# Reshaping a nanobody against a blue copper domain protein

A protein face built largely from threonines poses an awkward chemical problem. Each threonine offers a hydroxyl group that is costly to bury without a partner, right beside a methyl group that suits nonpolar company. Such a surface, spread over strands and loops and interspersed with asparagine, tyrosine and aspartate, formed the site on this target, a bacterial blue (type 1) copper domain-containing protein.

Target sequence: MKKIFIPLIASMFFFSTCAKEDENDPENASVSLSDNATTFSVTVSSGKYHLDGSSNPSLKLKRGYVYYFDATDSTTSSHPLLLSSSSSGGNTSGEYTNGVTNSQTENGTLTFQVPSDAPSTLYYVCGNHSGMGGEINISD

Starting nanobody: QVQLVESGGGLVQAGGSLRLSCAASGSISSFVLSGWYRQAPGKQRELVAAIDKGDNINYADSVKGRFTLSRDNAKNTVYLQMNSLKPEDTAVYYCNVVTRRNYWGQGTQVTVSS

The predicted pose of the binder on its target:
């Protein structure tokens, strides 16, 4: 925990531009879960997903990072949340599960660890209702 | 910044029990996920159990029926009760919580001898 001033780590990452917020422990051998994880609070109203209060927003995610769709709010009941190659929703066609935990969640949390080979465009959609969801733009 | 303090690891014979504890410096009931991962030598870190804000608990298939995750919101602590331990449960166990970010404990060794 106080690795913060251990000199060897201090300079070495030379990541000049970032005063990284840190996570703790890099001993995890193959940990792909990034310290820069982002959480979206998901609710449903008026036939749309709201992520952090924005209606059906487009998202920008990065390969190698982990994102959490906290859909534990009761309004998500009957609105199974999934990632998909298709923008349409209303079914699970095109469901994308690589790096995804709890796809089609209602009243739960979907976790997306973005694979290094993820497409540059995916969508989050509702399995029951077309038109609920938004575009996910994925970059390096 | 969340701090995590883990305890409860150790050496135990097969068939035995251990209870891991992880105390968090924030309000654990507000965390998106809280739980444990484990990593055996030469293997990738894997989920053991996690609980979300809605009290949904996910267990790895290899531990279902033997391990129980629970959360004490008043103490900001999550517990892993590990029963019927097997040598293949030997690993370093890491507490994990998710807020806007992932936080990991320092790890506690669990060793199950045959």
């Amino acid at each position: 925990m106080k690795k913060i001033f251990i000199p060897l780590i201090a300079s070495m990452f030379f990541f000049s531009t970032c005063a990284k917020e840190d996570e703790n422990d890099p001993e995890n051998a193959s940990v792909s879960l990034s310290d820069n994880a982002t959480t979206f609070s998901v609710t449903v109203s008026s036939g749309k997903y709201h992520l952090d209060g924005s209606s059906n927003p487009s998202l920008k995610l990065k390969r190698g990072y982990v994102y959490y769709f906290d859909a534990t709010d009761s309004t998500t009941s009957s609105h199974p949340l999934l990632l998909s190659s298709s923008s349409s929703g209303g079914n699970t066609s095109g469901e994308y599960t690589n790096g995804v935990t709890n796809s089609q969640t209602e009243n739960g949390t979907l976790t997306f660890q973005v694979p290094s080979d993820a497409p540059s465009t995916l969508y989050y959609v509702c399995g029951n209702h077309s038109g609920m969801g938004g575009e996910i733009n994925i970059s390096d | 910044q969340v701090q995590l303090v883990e305890s409860g690891g150790g050496l135990v014979q097969a068939g035995g029990s251990l209870r891991l504890s992880c105390a968090a410096s924030g309000s654990i009931s507000s965390f998106v996920l809280s739980g444990w991962y484990r990593q055996a030598p030469g293997k990738q870190r894997e989920l053991v159990a996690a609980i979300d804000k809605g009290d949904n608990i996910n267990y790895a298939d290899s531990v279902k029926g033997r391990f129980t995750l629970s959360r004490d919101n008043a103490k900001n602590t999550v517990y892993l009760q590990m029963n019927s331990l097997k040598p293949e449960d030997t690993a370093v166990y890491y507490c994990n919580v998710v807020t806007r970010r992932n936080y990991w404990g320092q790890g506690t060794q669990v060793t199950v001898s045959s």

All structures were models, and their effects on binding were computed rather than measured. Residues are numbered sequentially along each chain, not by an antibody scheme. Each variant was built on, and compared with, the best design so far, called the incumbent.

## Leu33→Thr and Asp52→Asn

The binder's Leu33, in CDR1, rested against target Tyr68, while Asp52, in CDR2, touched target Thr72 and hydrogen-bonded to Thr109. With both changed, predicted binding was far weaker. No reliable pose emerged, so a smaller side chain at 33, the lost charge at 52, or both could have been responsible.

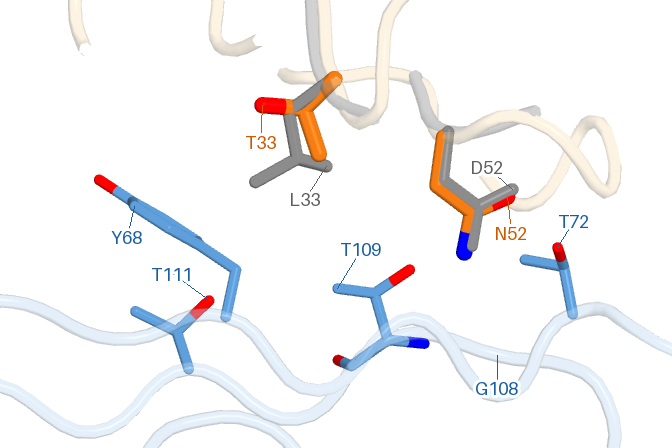
Leu33→Thr and Asp52→Asn near target Tyr68, Thr72 and Thr109, with old side chains gray, new ones orange and target residues blue. The close-ups each come from a single predicted structure, whose polar contacts are dashed; only those that persist from model to model count as bonds in the text.

## Asp52→His and Arg101→Asn

Histidine replaced the binder's Asp52, the partner of target Thr109, and asparagine replaced CDR3's Arg101, which only grazed target Asp35 and Ala37. The pair was computed to be strongly unfavorable and left the binding mode uncertain. Asp52 had more contacts to lose, but the effects could not be separated.

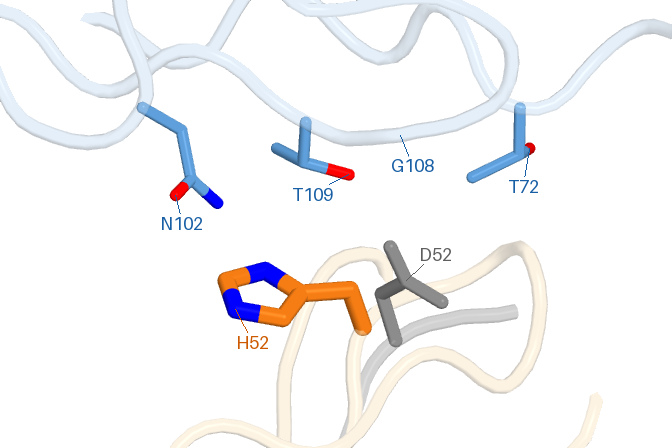
Asp52→His beside target Thr72 and Thr109.

## Val32→His

In CDR1, Val32 lay against target Thr39 and Asp70. Histidine here was expected to reduce affinity sharply. The complex could not be modelled with confidence; a larger, polar ring probably fitted poorly where a compact valine had sat.

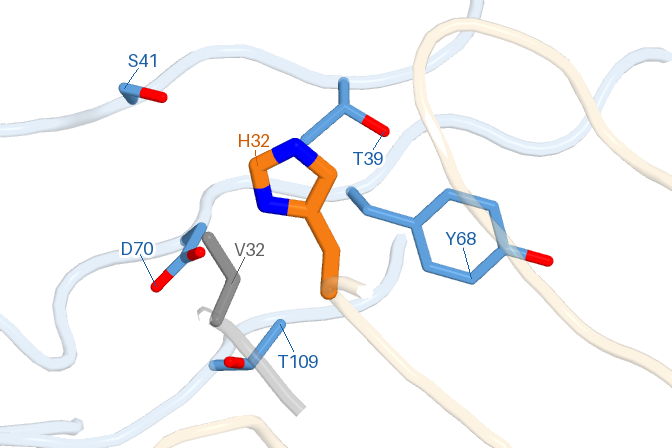
Val32→His near target Thr39 and Asp70.

## Asn56→Asp and Arg101→Asn

CDR2's Asn56 hydrogen-bonded to the backbone of target Asn107, and its change was paired with one at the peripheral Arg101. Predicted binding became much weaker, with no dependable pose. Both changes made the binder more negative, plausibly a handicap against an acidic target, although neither was tested alone.

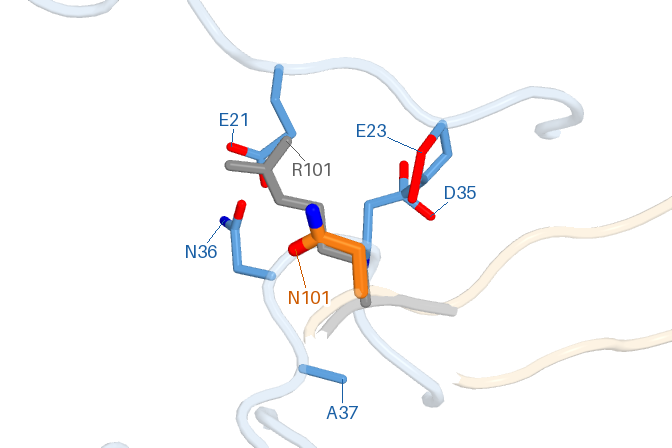
Arg101→Asn near target Asp35, Asn36 and Ala37.

## Arg100→His

Arg100, in CDR3, brushed target Ala37 and Thr39. Histidine left predicted binding essentially unchanged, and the incumbent stayed. In a shifted pose, His100 skimmed the same residues plus Thr38, and binder Arg101 formed a salt bridge with target Asp35. An added contact thus did not guarantee a net gain.

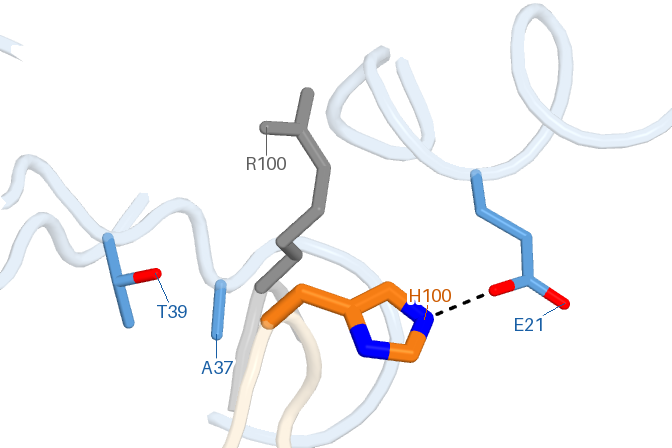
Arg100→His near target Ala37 and Thr39.

## Lys53→Gly

CDR2's Lys53 formed a salt bridge with target Asp70. Replacing it with glycine was computed to be highly unfavorable, and no convincing complex was found. Glycine removed the positive charge and may also have loosened the loop.

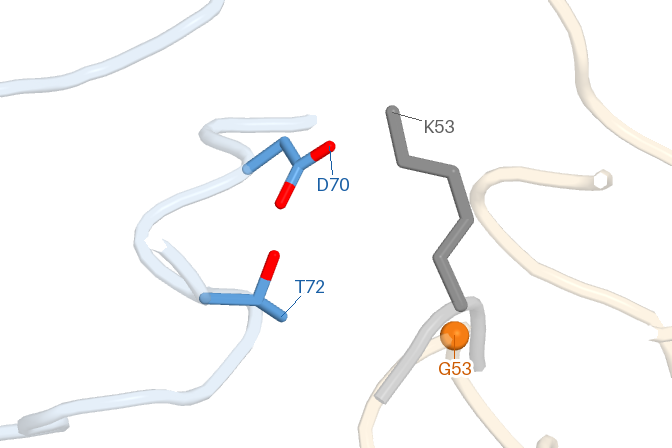
Lys53→Gly beside target Asp70 and Thr72.

## Tyr59→Leu and Asn102→Gln

CDR2's Tyr59 had no steady contact with the target, whereas CDR3's Asn102 leaned on target Tyr68 and hydrogen-bonded to it. Together the changes were expected to enhance affinity, and this variant became the incumbent.

The pose shifted, with Gln102 keeping the hydrogen bond and touching the target's Leu33. Binder Leu59 still made no consistent contact. Glutamine's extra methylene may have given the amide a more comfortable reach, but the credit belonged to the pair.

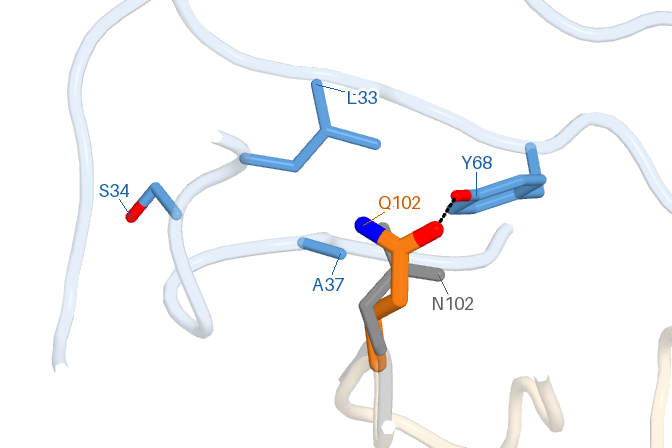
Asn102→Gln near target Leu33 and Tyr68.

## Thr99→Ser

CDR3's Thr99 made only glancing contact with target Thr39. Serine was computed to be about neutral and was not kept. Although the pose differed, Ser99 grazed the same residue, suggesting that the missing methyl group had contributed little.

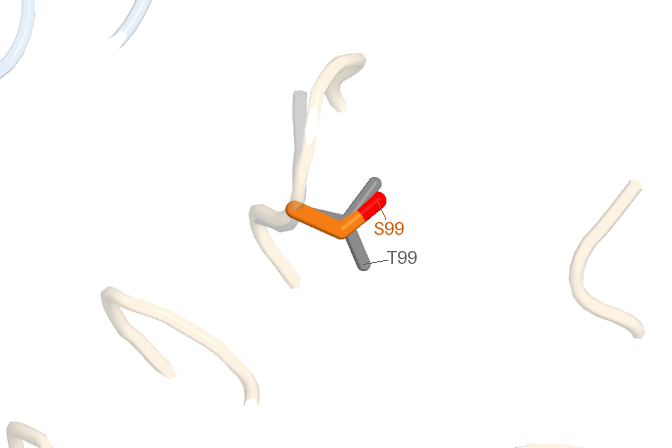
Thr99→Ser, with no target residue close enough to be drawn.

## Asp52→Asn and Asn58→Phe

In the incumbent, binder Asp52 touched target Thr72 and hydrogen-bonded to both the backbone and side chain of Thr109. Asn58, also in CDR2, just reached target Thr101. Changing both was expected to reduce affinity greatly, and no trustworthy pose resulted. Asparagine may have been a poorer hydrogen-bond acceptor than aspartate, or phenylalanine too bulky at 58.

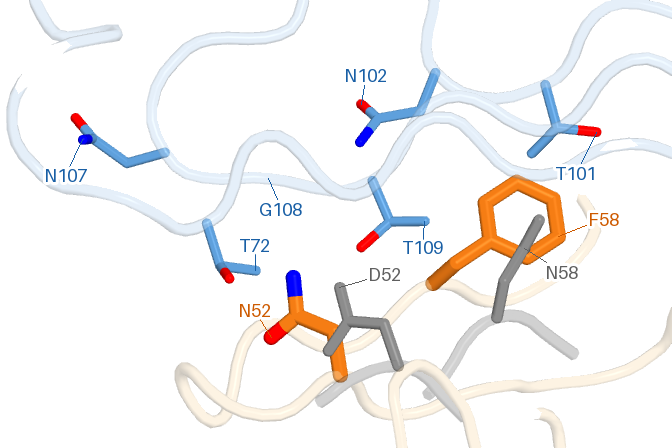
Asp52→Asn and Asn58→Phe near target Thr72, Thr101 and Thr109.

## Val98→Leu

CDR3's Val98 sat against target Tyr68. With leucine, predicted binding was far weaker and the binder's placement uncertain. Both side chains are hydrophobic, so shape was the likely issue: leucine is longer and branches farther from the backbone.

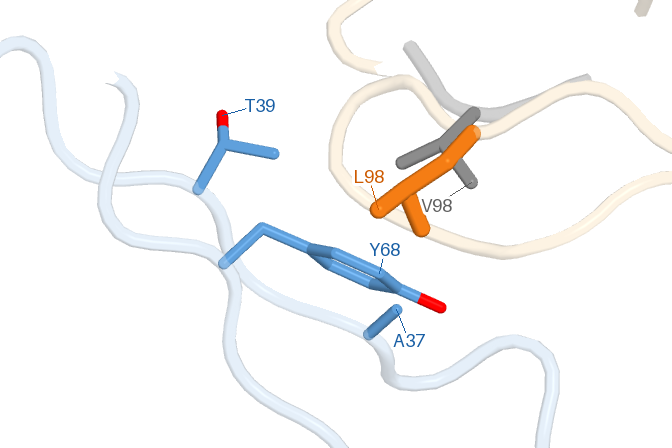
Val98→Leu beside target Thr39 and Tyr68.

## Asp52→Leu

This variant changed only the binder's Asp52, which contacted target Thr72 and Thr109. Leucine was computed to be very unfavorable, yielding no credible pose. It branches like aspartate but cannot accept hydrogen bonds, so the polar groups of Thr109 probably lost their partner.

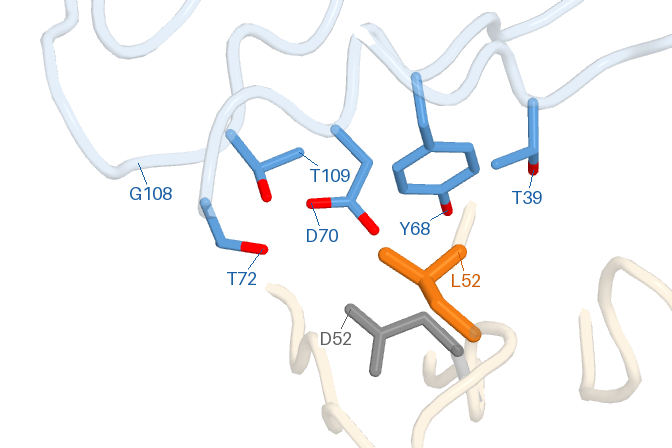
Asp52→Leu near target Thr72 and Thr109.

## Asp52→Phe

Phenylalanine next took the place of the binder's carboxylate facing target Thr109. Predicted binding was much weaker, again without a well-defined complex. Extra nonpolar surface apparently could not replace the hydrogen bonding, and every variant that had lost Asp52 had fared poorly.

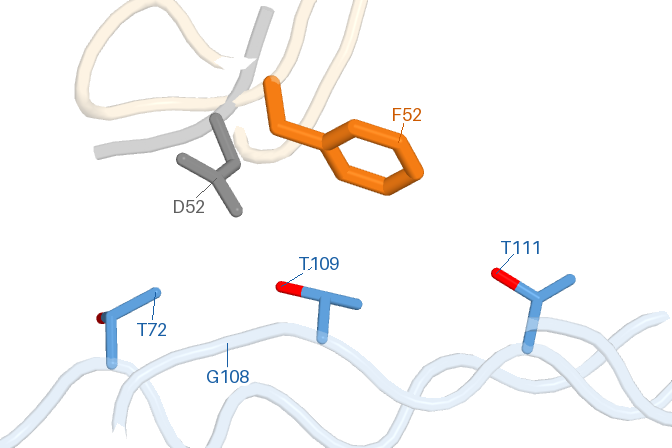
Asp52→Phe near target Thr72, Gly108 and Thr109.

## Leu33→Tyr and Asn56→Asp

Binder Leu33 lay on target Tyr68, and binder Asn56 bonded to the backbone of target Asn107. The combination was expected to reduce affinity severely, and its pose remained unresolved. Tyrosine may have crowded the interface, while aspartate lacks asparagine's hydrogen-bond donor; either could have accounted for the loss.

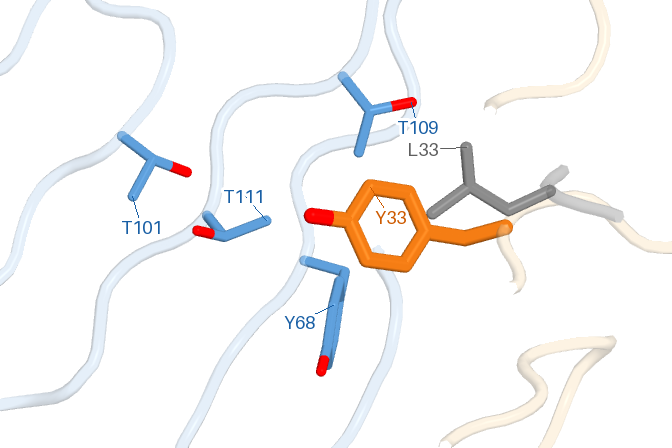
Leu33→Tyr near target Tyr68, Thr109 and Thr111.

## Asn58→Leu

The binder's Asn58 had only a marginal contact with target Thr101. Leucine gave stronger predicted binding and was carried into the new incumbent.

Leu58 settled against target Thr101 and Asn102, and the shifted pose brought in the binder's framework. Tyr37 hydrogen-bonded to target Tyr68, the backbone of Arg45 bonded to target Gln113, and Leu47 met target Thr101. Leucine probably covered the nonpolar parts of this loop better than an amide could, and the framework contacts may have added to the gain.

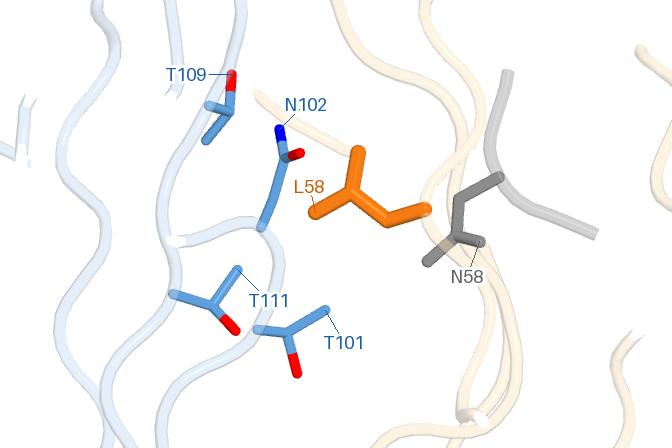
Asn58→Leu beside target Thr101 and Asn102.

## Asn56→Thr

Here binder Asn56, still bonded to the backbone of target Asn107, became threonine. The change was computed to be unfavorable and was dropped. In a shifted pose, Thr56 kept that hydrogen bond and also touched target Gly108, so the contacts did not explain the loss.

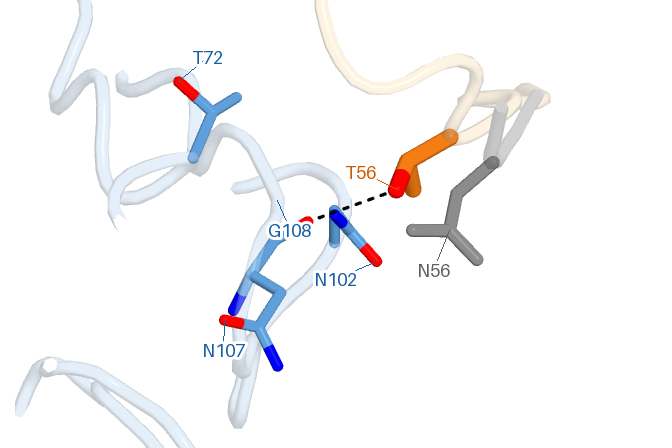
Asn56→Thr near target Asn107 and Gly108.

## Lys53→Tyr

Tyrosine replaced the binder lysine that paired with target Asp70. This was expected to reduce affinity substantially, and no pose could be assigned with confidence. Since tiny glycine and bulky tyrosine had both fared poorly, the missing positive charge was the simplest common explanation.

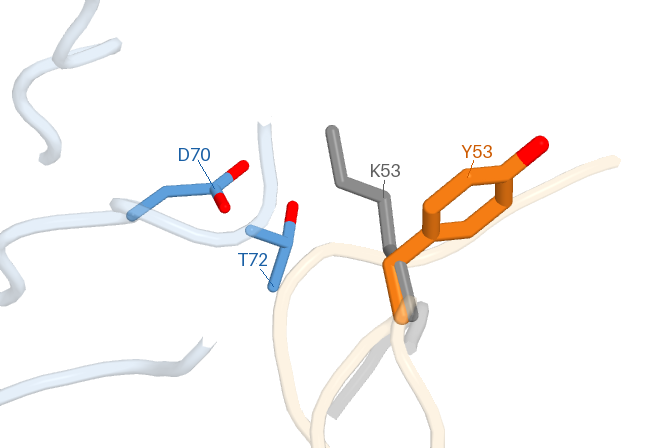
Lys53→Tyr beside target Asp70 and Thr72.

## Gly54→Asn

CDR2's Gly54 scarcely touched target Thr72. Asparagine was computed to be favorable, making this variant the incumbent.

With the pose adjusted, Asn54 lay against target Thr72 and hydrogen-bonded to the backbones of Thr72 and Asn107. Asparagine tolerates many of the turn conformations that glycine adopts, so it may have preserved the loop while bridging neighboring target loops.

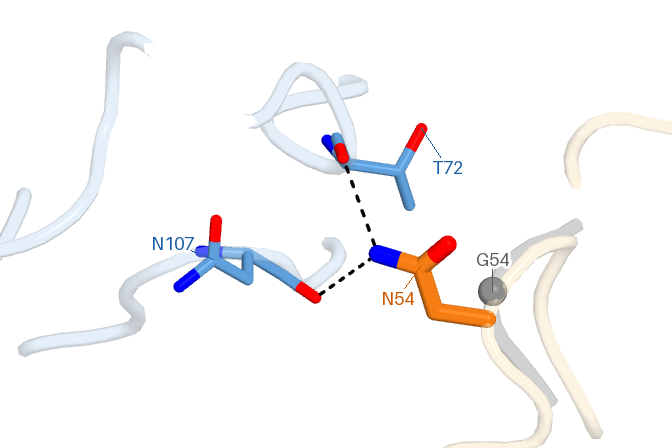
Gly54→Asn beside target Thr72 and Asn107.

## Leu59→Phe and Val98→Gly

Binder Leu59 had no persistent target contact, while Val98 rested on target Tyr68. Predicted binding was weaker with both changes, so neither was retained.

Phe59 likewise made no steady contact, and Gly98 only skimmed target Thr39 and Tyr68. As the pose moved, binder Gln102 lost its hydrogen bond to Tyr68 and turned to target Val66, touching it and bonding to its backbone. Binder Asn96 bonded to Tyr68 instead. Lost packing at 98 was a plausible cause, consistent with a need for valine's size, but Phe59 could have contributed.

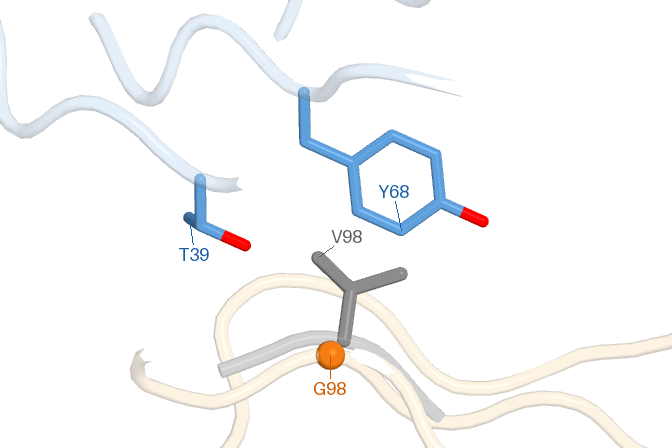
Val98→Gly near target Thr39 and Tyr68.

## The resulting design and what the target wants

The best design carried Gly54→Asn, Asn58→Leu, Tyr59→Leu and Asn102→Gln. Its predicted binding was far stronger than that of the starting nanobody, and its interface was modelled with confidence.

Final sequence: QVQLVESGGGLVQAGGSLRLSCAASGSISSFVLSGWYRQAPGKQRELVAAIDKNDNILLADSVKGRFTLSRDNAKNTVYLQMNSLKPEDTAVYYCNVVTRRQYWGQGTQVTVSS

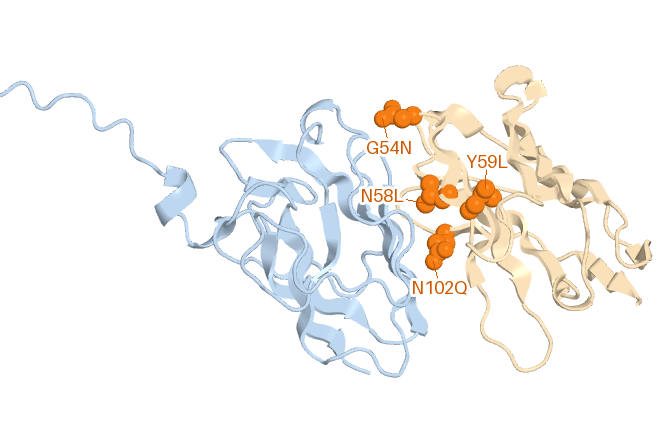
The final complex, with the target pale blue, the binder pale orange and side chains that differ from the start as orange spheres.

The predictions favored a polar CDR2 core: Asp52 accepting hydrogen bonds from target Thr109, a positive Lys53 opposite target Asp70, and asparagines at 54 and 56 addressing the target's loop backbones. Beside these, they favored leucine at 58, covering target Thr101 and Asn102.

Around target Tyr68, the preferred arrangement combined aliphatic packing from binder Leu33 and Val98 with hydrogen bonds from Tyr37 and Gln102, though glutamine's benefit was seen only together with Leu59. Compact Val32 suited target Thr39 and Asp70. Binder positions 99 and 100 tolerated the changes tried, without benefit.

The predictions argued against removing the charge at 52 or 53, enlarging the valines at 32 or 98, and putting threonine at 56. The clearest gains came from turning the glancing contacts at 54 and 58 into fuller ones, with an amide facing backbone groups and a leucine facing threonine.